# Minibinder variants against a bacterial DUF86 domain-containing protein

The target was a bacterial DUF86 domain-containing protein: MDQVILAEKLESLRRCVQRIEDKTPKDIGSLVRDIDLQDILVVNLTRAVQISIDIGSHIISSANQPMPQTMGDVFTKLQELGAISLDTSERLKKAVGFRNIAVHNYEVINWEIVYAICRNSLRDFRQFAQEICRYAVL

Starting binder: MSPAEREARRQARELLRLFRYGIRWIHPEMSDETKAAIIAELQRLLDAGRYEEVWARIKGYVQ

Backbone model:
Amino acid sequence: MDQVILAEKLESLRRCVQRIEDKTPKDIGSLVRDIDLQDILVVNLTRAVQISIDIGSHIISSANQPMPQTMGDVFTKLQELGAISLDTSERLKKAVGFRNIAVHNYEVINWEIVYAICRNSLRDFRQFAQEICRYAVL
Amino acid sequence: MSPAEREARRQARELLRLFRYGIRWIHPEMSDETKAAIIAELQRLLDAGRYEEVWARIKGYVQ
Repeated sequence: MDQVILAEKLESLRRCVQRIEDKTPKDIGSLVRDIDLQDILVVNLTRAVQISIDIGSHIISSANQPMPQTMGDVFTKLQELGAISLDTSERLKKAVGFRNIAVHNYEVINWEIVYAICRNSLRDFRQFAQEICRYAVL
Repeated sequence: MSPAEREARRQARELLRLFRYGIRWIHPEMSDETKAAIIAELQRLLDAGRYEEVWARIKGYVQ
């Protein structure tokens, strides 16, 4: 496993999550009225999901395992390898679902769901990063 | 330096680089000053050739 590549991806993930935390407004009305803020949160959320997939793909490749066909299956494979818990796998698969909507169907994004993710679900990326760090060290 | 020692140093350097960023995820409550002090101590151990101590300490922080 190339730990330098992993370290760089983990730092990129931390910066994305920090950006979302810094930019998440105190009320949903502020988000709904501000197209620039909408773009900032969605870009960083989709980027955080993509970086998490890139981390998983790096680990799977380093373990000489076949690359999964879908983004969600990356997290299933990480769980099967013991790199992340089942709970983390299931939560990150939901984040892939959001990313797919944001990338392919931006015009139908539900901003109440985005706001809830930004307020309540950023810890899922933290859990993922912590489990990955422990796996890579141990 | 023997090939084995050269490899141990390389592995300890890589582990410390990973941990420099990983400590922010593992211990977000820890102050930046405390994190820097921990990294500086690990770097001193590495520079002194005490590679097993670097590994043992890092493993302790991530467990």

Nothing was measured in a lab: the structures were predicted, and each effect was judged from the computed interface.

## Binder helix 1 and the target's N-terminal residues

Predicted affinity for L18F/Y21V: a large improvement over the start, which had no reliable docked position. In binder helix 1, Phe18 lay against target Gln3, Leu6, Ala7, Leu10, Cys133, Ala136 and Val137, while Val21 met target Ala7, Leu10 and Glu11. A compact valine may have suited this mostly nonpolar surface better than tyrosine, though neither replacement was tested alone. This variant became the parent sequence.

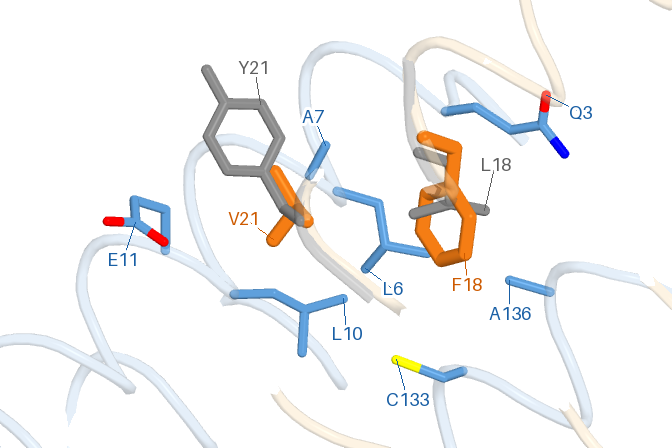
L18F/Y21V, with old side chains gray, new ones orange and target residues blue, including Ala7, Leu10 and Cys133. Only one of the repeated predictions is pictured each time, with dashes for its possible hydrogen bonds; some don't hold up in repeat predictions, and the text doesn't count them.

In silico, the E14D/F18L variant's affinity improved greatly over the parent sequence, and both replacements were kept. Binder Asp14 rested on target Val4, whereas Glu14 had only grazed target Gln3. The restored Leu18 covered less than phenylalanine, retaining target Gln3, Leu6, Ala7 and Ala136. Binder Leu15 gained a backbone hydrogen bond to target Gln3, and binder Lys59 reached target Leu138, suggesting better seating overall.

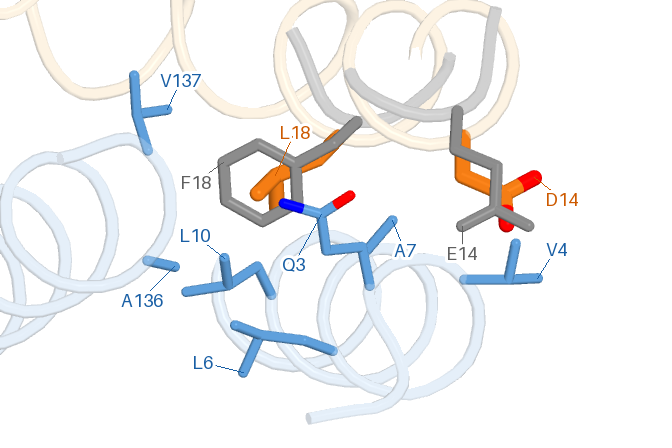
E14D/F18L near target Gln3, Val4, Leu6 and Ala7.

## Around target Leu10, Arg14 and Cys133

Next came R24D/I26T/Q63E, which badly hurt predicted binding. Binder Asp24 removed a like-charge pairing with target Arg14, but Thr26 only skimmed target Gln130, Cys133 and Arg134, where isoleucine had packed. In the binder's tail, Glu63 lacked Gln63's backbone hydrogen bond to target Arg134. These losses may have outweighed any charge benefit.

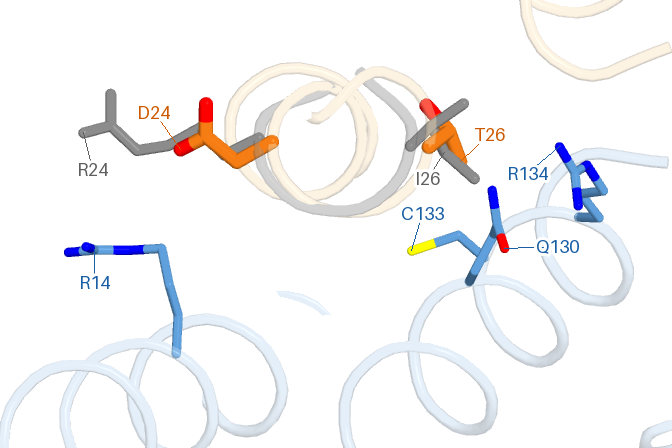
R24D/I26T near target Arg14, Gln130, Cys133 and Arg134.

With L18K/R24E in place, modelled binding was far weaker than for the parent sequence. No reliable complex emerged. Glutamate should complement target Arg14, so the likelier culprit was lysine's charge where binder Leu18 had met nonpolar target Leu6, Ala7 and Ala136.

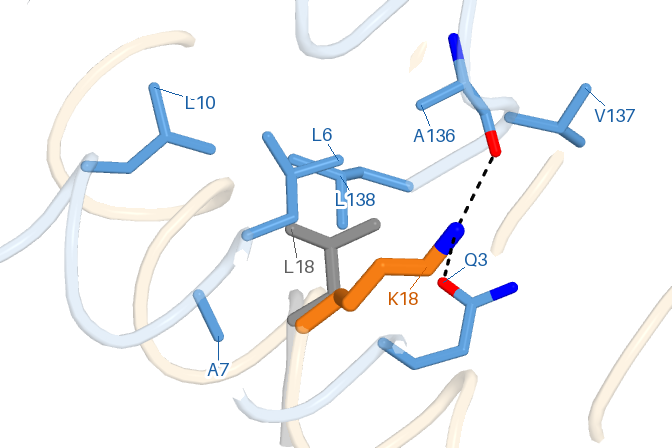
L18K near target Leu6, Ala7 and Ala136.

Predicted affinity for W25Y/I26Y: a steep decline from the parent sequence. Both tyrosines hydrogen-bonded to the target backbone, but binder Tyr25 lost tryptophan's packing against target Leu10, Leu13, Val17 and Cys133. Backbone hydrogen bonds from binder Leu15 and Val62 also disappeared. The new polar contacts apparently could not compensate.

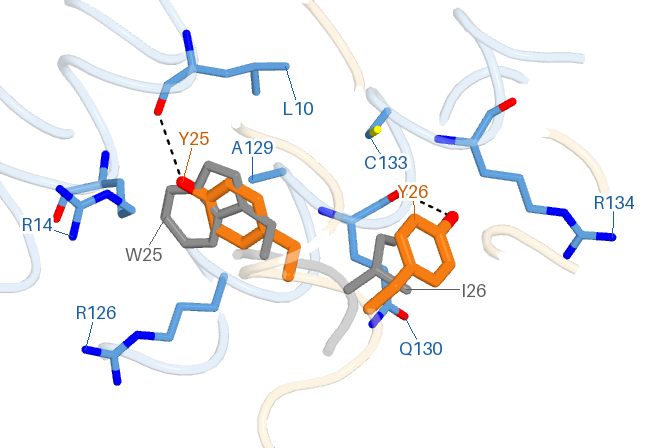
W25Y/I26Y near target Leu10, Arg14, Gln130 and Arg134.

In silico, the V21W/W25D variant's affinity fell far below that of the parent sequence. The binder could not be placed with confidence. Tryptophan may have crowded target Ala7, Leu10 and Glu11, while aspartate put a short, charged side chain where binder Trp25 had offered a broad ring.

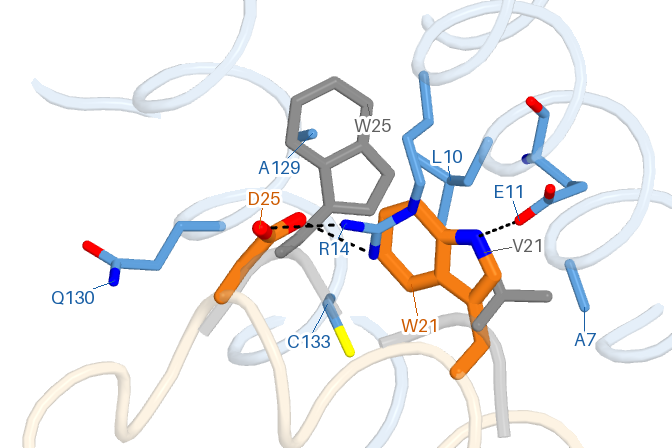
V21W/W25D near target Ala7, Leu10, Glu11 and Arg14.

Consider L18Q/E52D, which severely weakened predicted binding. No dependable binding position remained. Binder Glu52, in helix 3, had made no consistent target contact, so suspicion fell on the polar glutamine replacing leucine beside target Leu6 and Ala7.

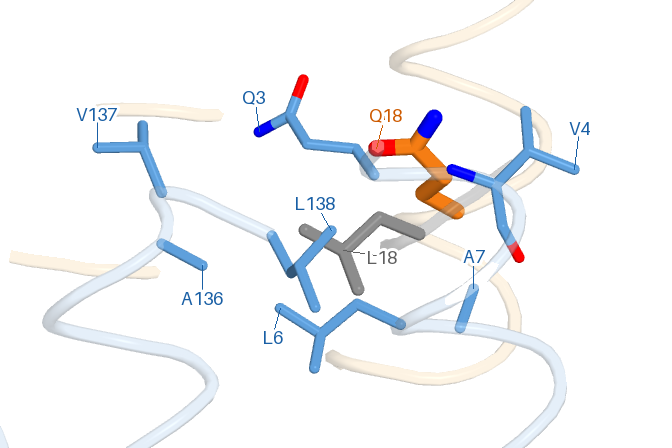
L18Q near target Gln3, Leu6, Ala7 and Ala136.

With D14Y/L15S/W25M in place, computed binding was much weaker than for the parent sequence. Binder Tyr14 touched target Gln3 instead of Val4, and binder Ser15 lacked the backbone hydrogen bond to that glutamine. Binder Met25 still reached target Leu13 and Val17 but lost the hydrogen bonds to target Leu10 and Gln130. Any of these could have contributed.

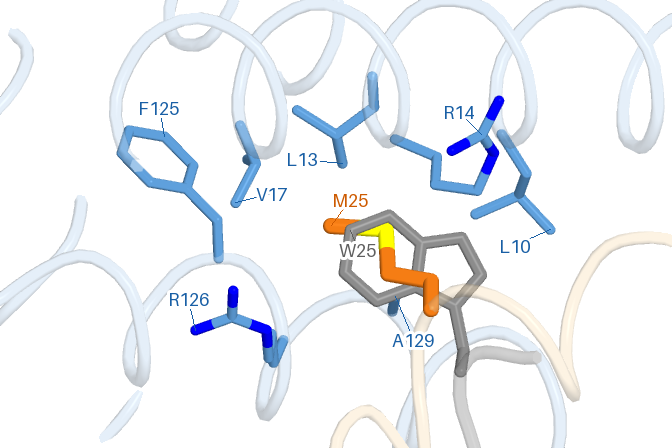
W25M near target Leu13, Arg14, Val17 and Phe125.

Predicted affinity for W25F/V62Y: a decline from the parent sequence. Binder Phe25, lacking tryptophan's ring NH, lost the hydrogen bond to the target's Leu10 backbone, along with packing on target Leu13, Val17 and Cys133. In binder helix 3, Tyr62 kept valine's contacts and added target Cys133, seemingly too little to offset the losses.

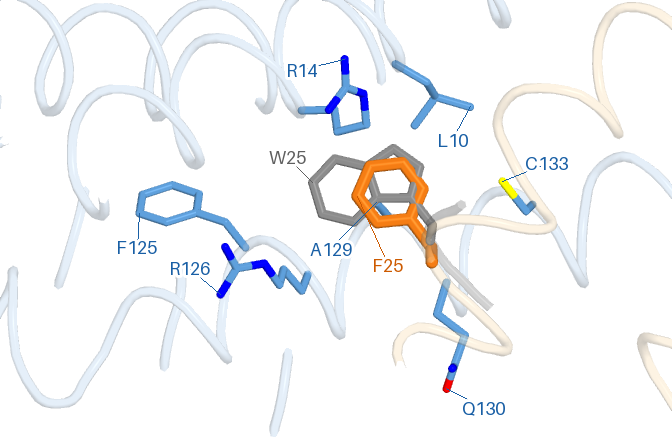
W25F near target Leu10, Arg14, Arg126 and Ala129.

In silico, the D14Y/I26A variant's affinity dropped sharply relative to the parent sequence. Without a trustworthy complex, contacts could not show why. Alanine may have been too short to cover target Gln130, Cys133 and Arg134, or tyrosine too bulky beside target Val4.

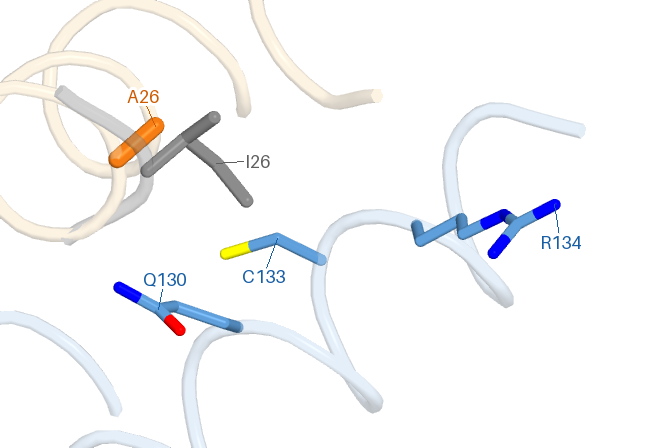
I26A near target Gln130, Cys133 and Arg134.

Take R17A/R24H/I26M, which helped predicted binding and became the parent sequence. Binder Ala17 largely gave up arginine's contact with target Val4, and binder Met26 met the same residues as isoleucine. Binder His24 stayed against target Arg14 without the like-charge pairing. Since histidine is mostly neutral, reduced repulsion was a plausible explanation, though it was not isolated.

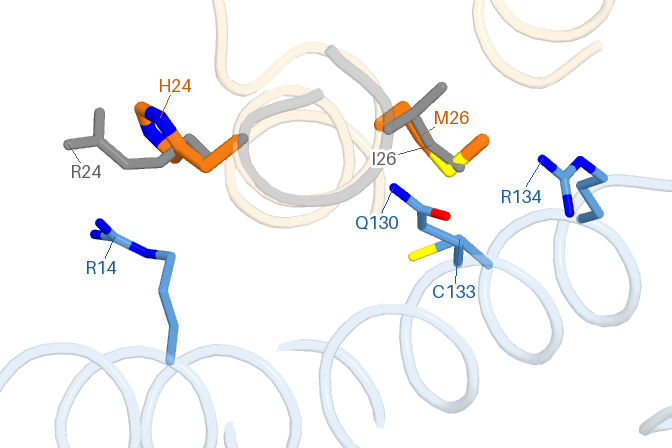
R24H/I26M near target Arg14, Gln130, Cys133 and Arg134.

## Along the contact face of binder helix 1

With L18F/G22A in place, expected binding was about the same as for the parent sequence, which was retained. Binder Phe18 added target Leu10, Cys133 and Val137, and binder Ala22 settled on that cysteine. However, binder Trp25 lost target Val17 and binder Ile58 lost target Val137, so the extra bulk seemed merely to redistribute packing.

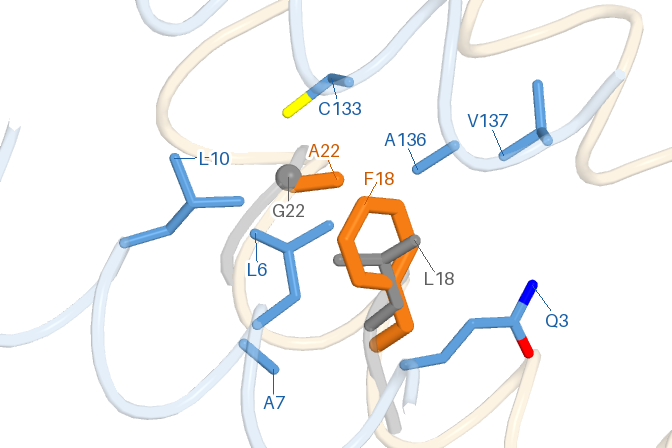
L18F/G22A near target Leu6, Leu10, Cys133 and Val137.

Predicted affinity for A17V/W25L: no real departure from the parent sequence, which stayed. Binder Val17 gained packing on target Val4. Binder Leu25 kept target Leu10, Arg14 and Ala129 and the backbone hydrogen bond to target Gln130, but lost tryptophan's other contacts. Valine may have compensated, though the contacts did not clearly explain this tolerance.

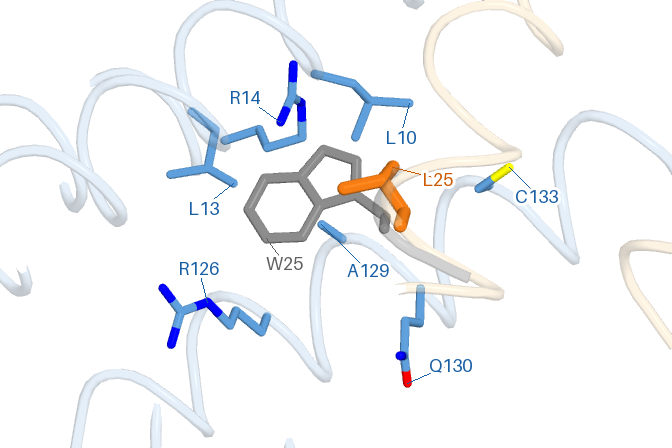
W25L near target Leu10, Arg14, Ala129 and Gln130.

In silico, the L15E/A17E/L18M variant's affinity declined heavily relative to the parent sequence. Binder Glu15 scarcely reached target Val137, on which leucine had rested, and binder Glu17 only brushed target Ala7. Binder Met18 traded target Gln3 and Ala136 for Leu10 and Cys133. Carboxylates were probably a poor match for this nonpolar edge.

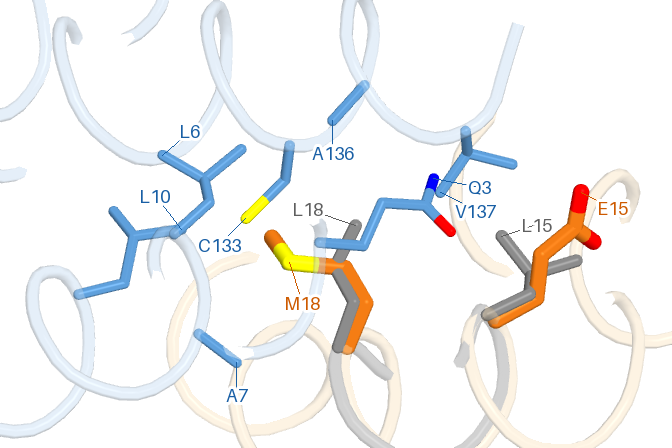
L15E/L18M near target Gln3, Leu6, Leu10 and Val137.

## Binder helix 3 and the target's C-terminus

Then came M26N/K59F/V62F, which left predicted binding essentially unchanged and was not kept. Binder Asn26 retained only target Gln130, and binder Phe59 hardly touched target Leu138. Binder Phe62 lost the hydrogen bond to target Arg134 but lay against target Cys133 and Val137. A new hydrogen bond from binder Trp55 to the target's Val137 backbone may have helped balance the losses.

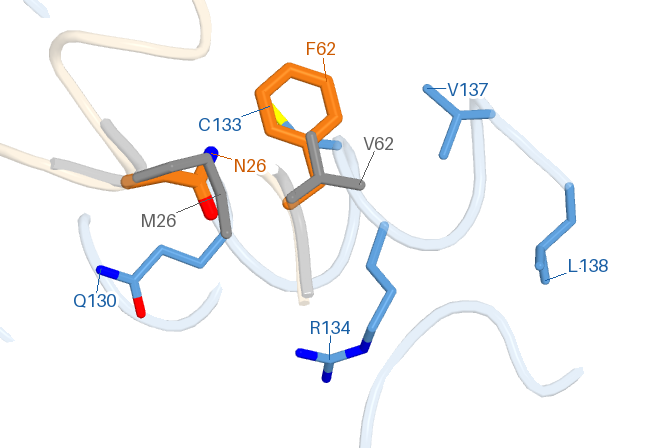
M26N/V62F near target Gln130, Cys133, Arg134 and Val137.

With W55F/V62R in place, modelled binding was weaker than for the parent sequence. Binder Phe55 lost tryptophan's light touch on target Val137. Binder Arg62 kept valine's contacts and added target Leu138, but brought positive charge toward target Arg134. That, or the contacts binder Trp25 and Met26 lost with target Gln130, might explain the decline.

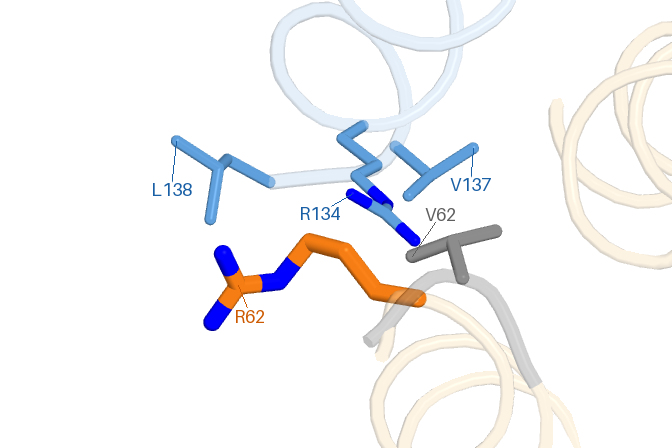
V62R near target Arg134, Val137 and Leu138.

Predicted affinity for L18Q/M26I/V54L: a large decline from the parent sequence. Binder Gln18 kept target Gln3 and Ala7 but lost Leu6 and Ala136. Binder Ile26 matched methionine's contacts, and binder position 54 still made no consistent contact, so lost hydrophobic packing at position 18 was the likeliest cause.

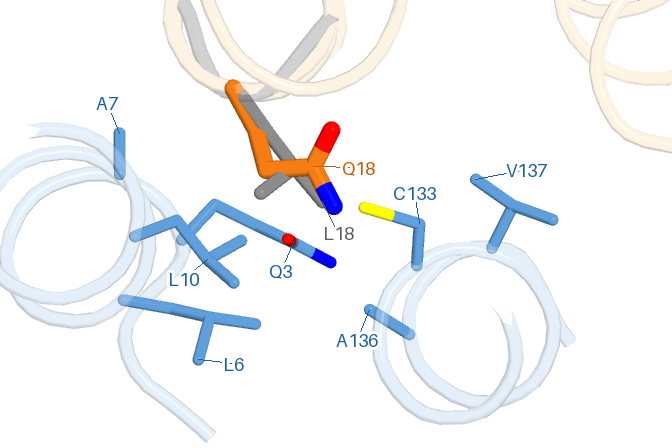
L18Q near target Gln3, Leu6, Ala7 and Ala136.

In silico, the Q11A/I58Y/V62L variant's affinity sank far below that of the parent sequence. Binder Ala11 still grazed target Gln3, and binder Tyr58 still met target Val137. Binder Leu62 lost valine's backbone hydrogen bond to target Arg134 and its packing on Val137. Binder Leu18, Met26 and Lys59 also shed contacts, suggesting that the bulkier helix 3 disturbed the fit.

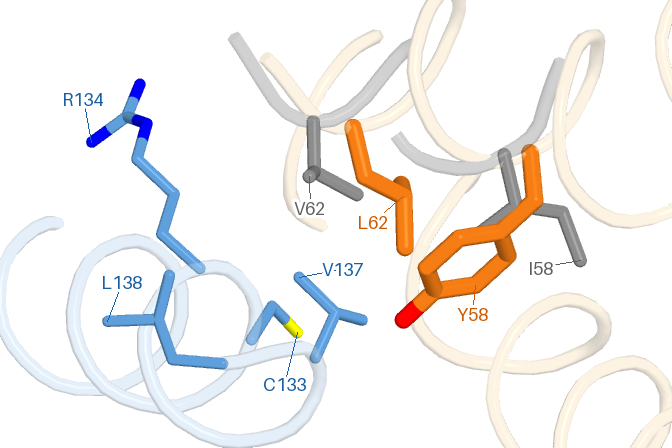
I58Y/V62L near target Cys133, Arg134, Val137 and Leu138.

## What the target wants from a binder

The best predicted design was the R17A/R24H/I26M variant, which also carried E14D/Y21V and ranked far above the start: MSPAEREARRQARDLLALFRVGIHWMHPEMSDETKAAIIAELQRLLDAGRYEEVWARIKGYVQ

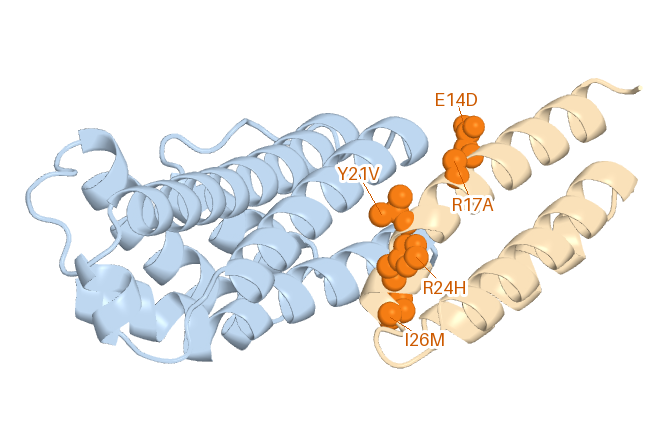
The final complex, with the target pale blue, the binder pale orange and side chains differing from the start as orange spheres.

The predictions favored a hydrophobic face on binder helix 1: Leu18 against target Leu6, Ala7 and Ala136, compact Val21 against target Leu10, and Trp25 spanning target Leu10, Arg14 and Ala129. Phe18 and Leu25 each held level alongside another replacement. Binder Met26 or Ile26 covered target Gln130, Cys133 and Arg134, although asparagine was tolerated in one combination.

At the edges, the favored design had Asp14 by target Val4, Leu15 on target Val137 and mostly neutral His24 beside target Arg14. Its helix 3 held the target's C-terminus through Ile58, Lys59 and Val62, the last with a backbone hydrogen bond to target Arg134.

The predictions disfavored variants with lysine or glutamine at binder position 18, polar residues at 15, bulky aromatics at 14 or 21, or alanine or threonine at 26, as well as most replacements of Trp25 and Val62. Because replacements always came in groups, these single-position preferences remain inferences.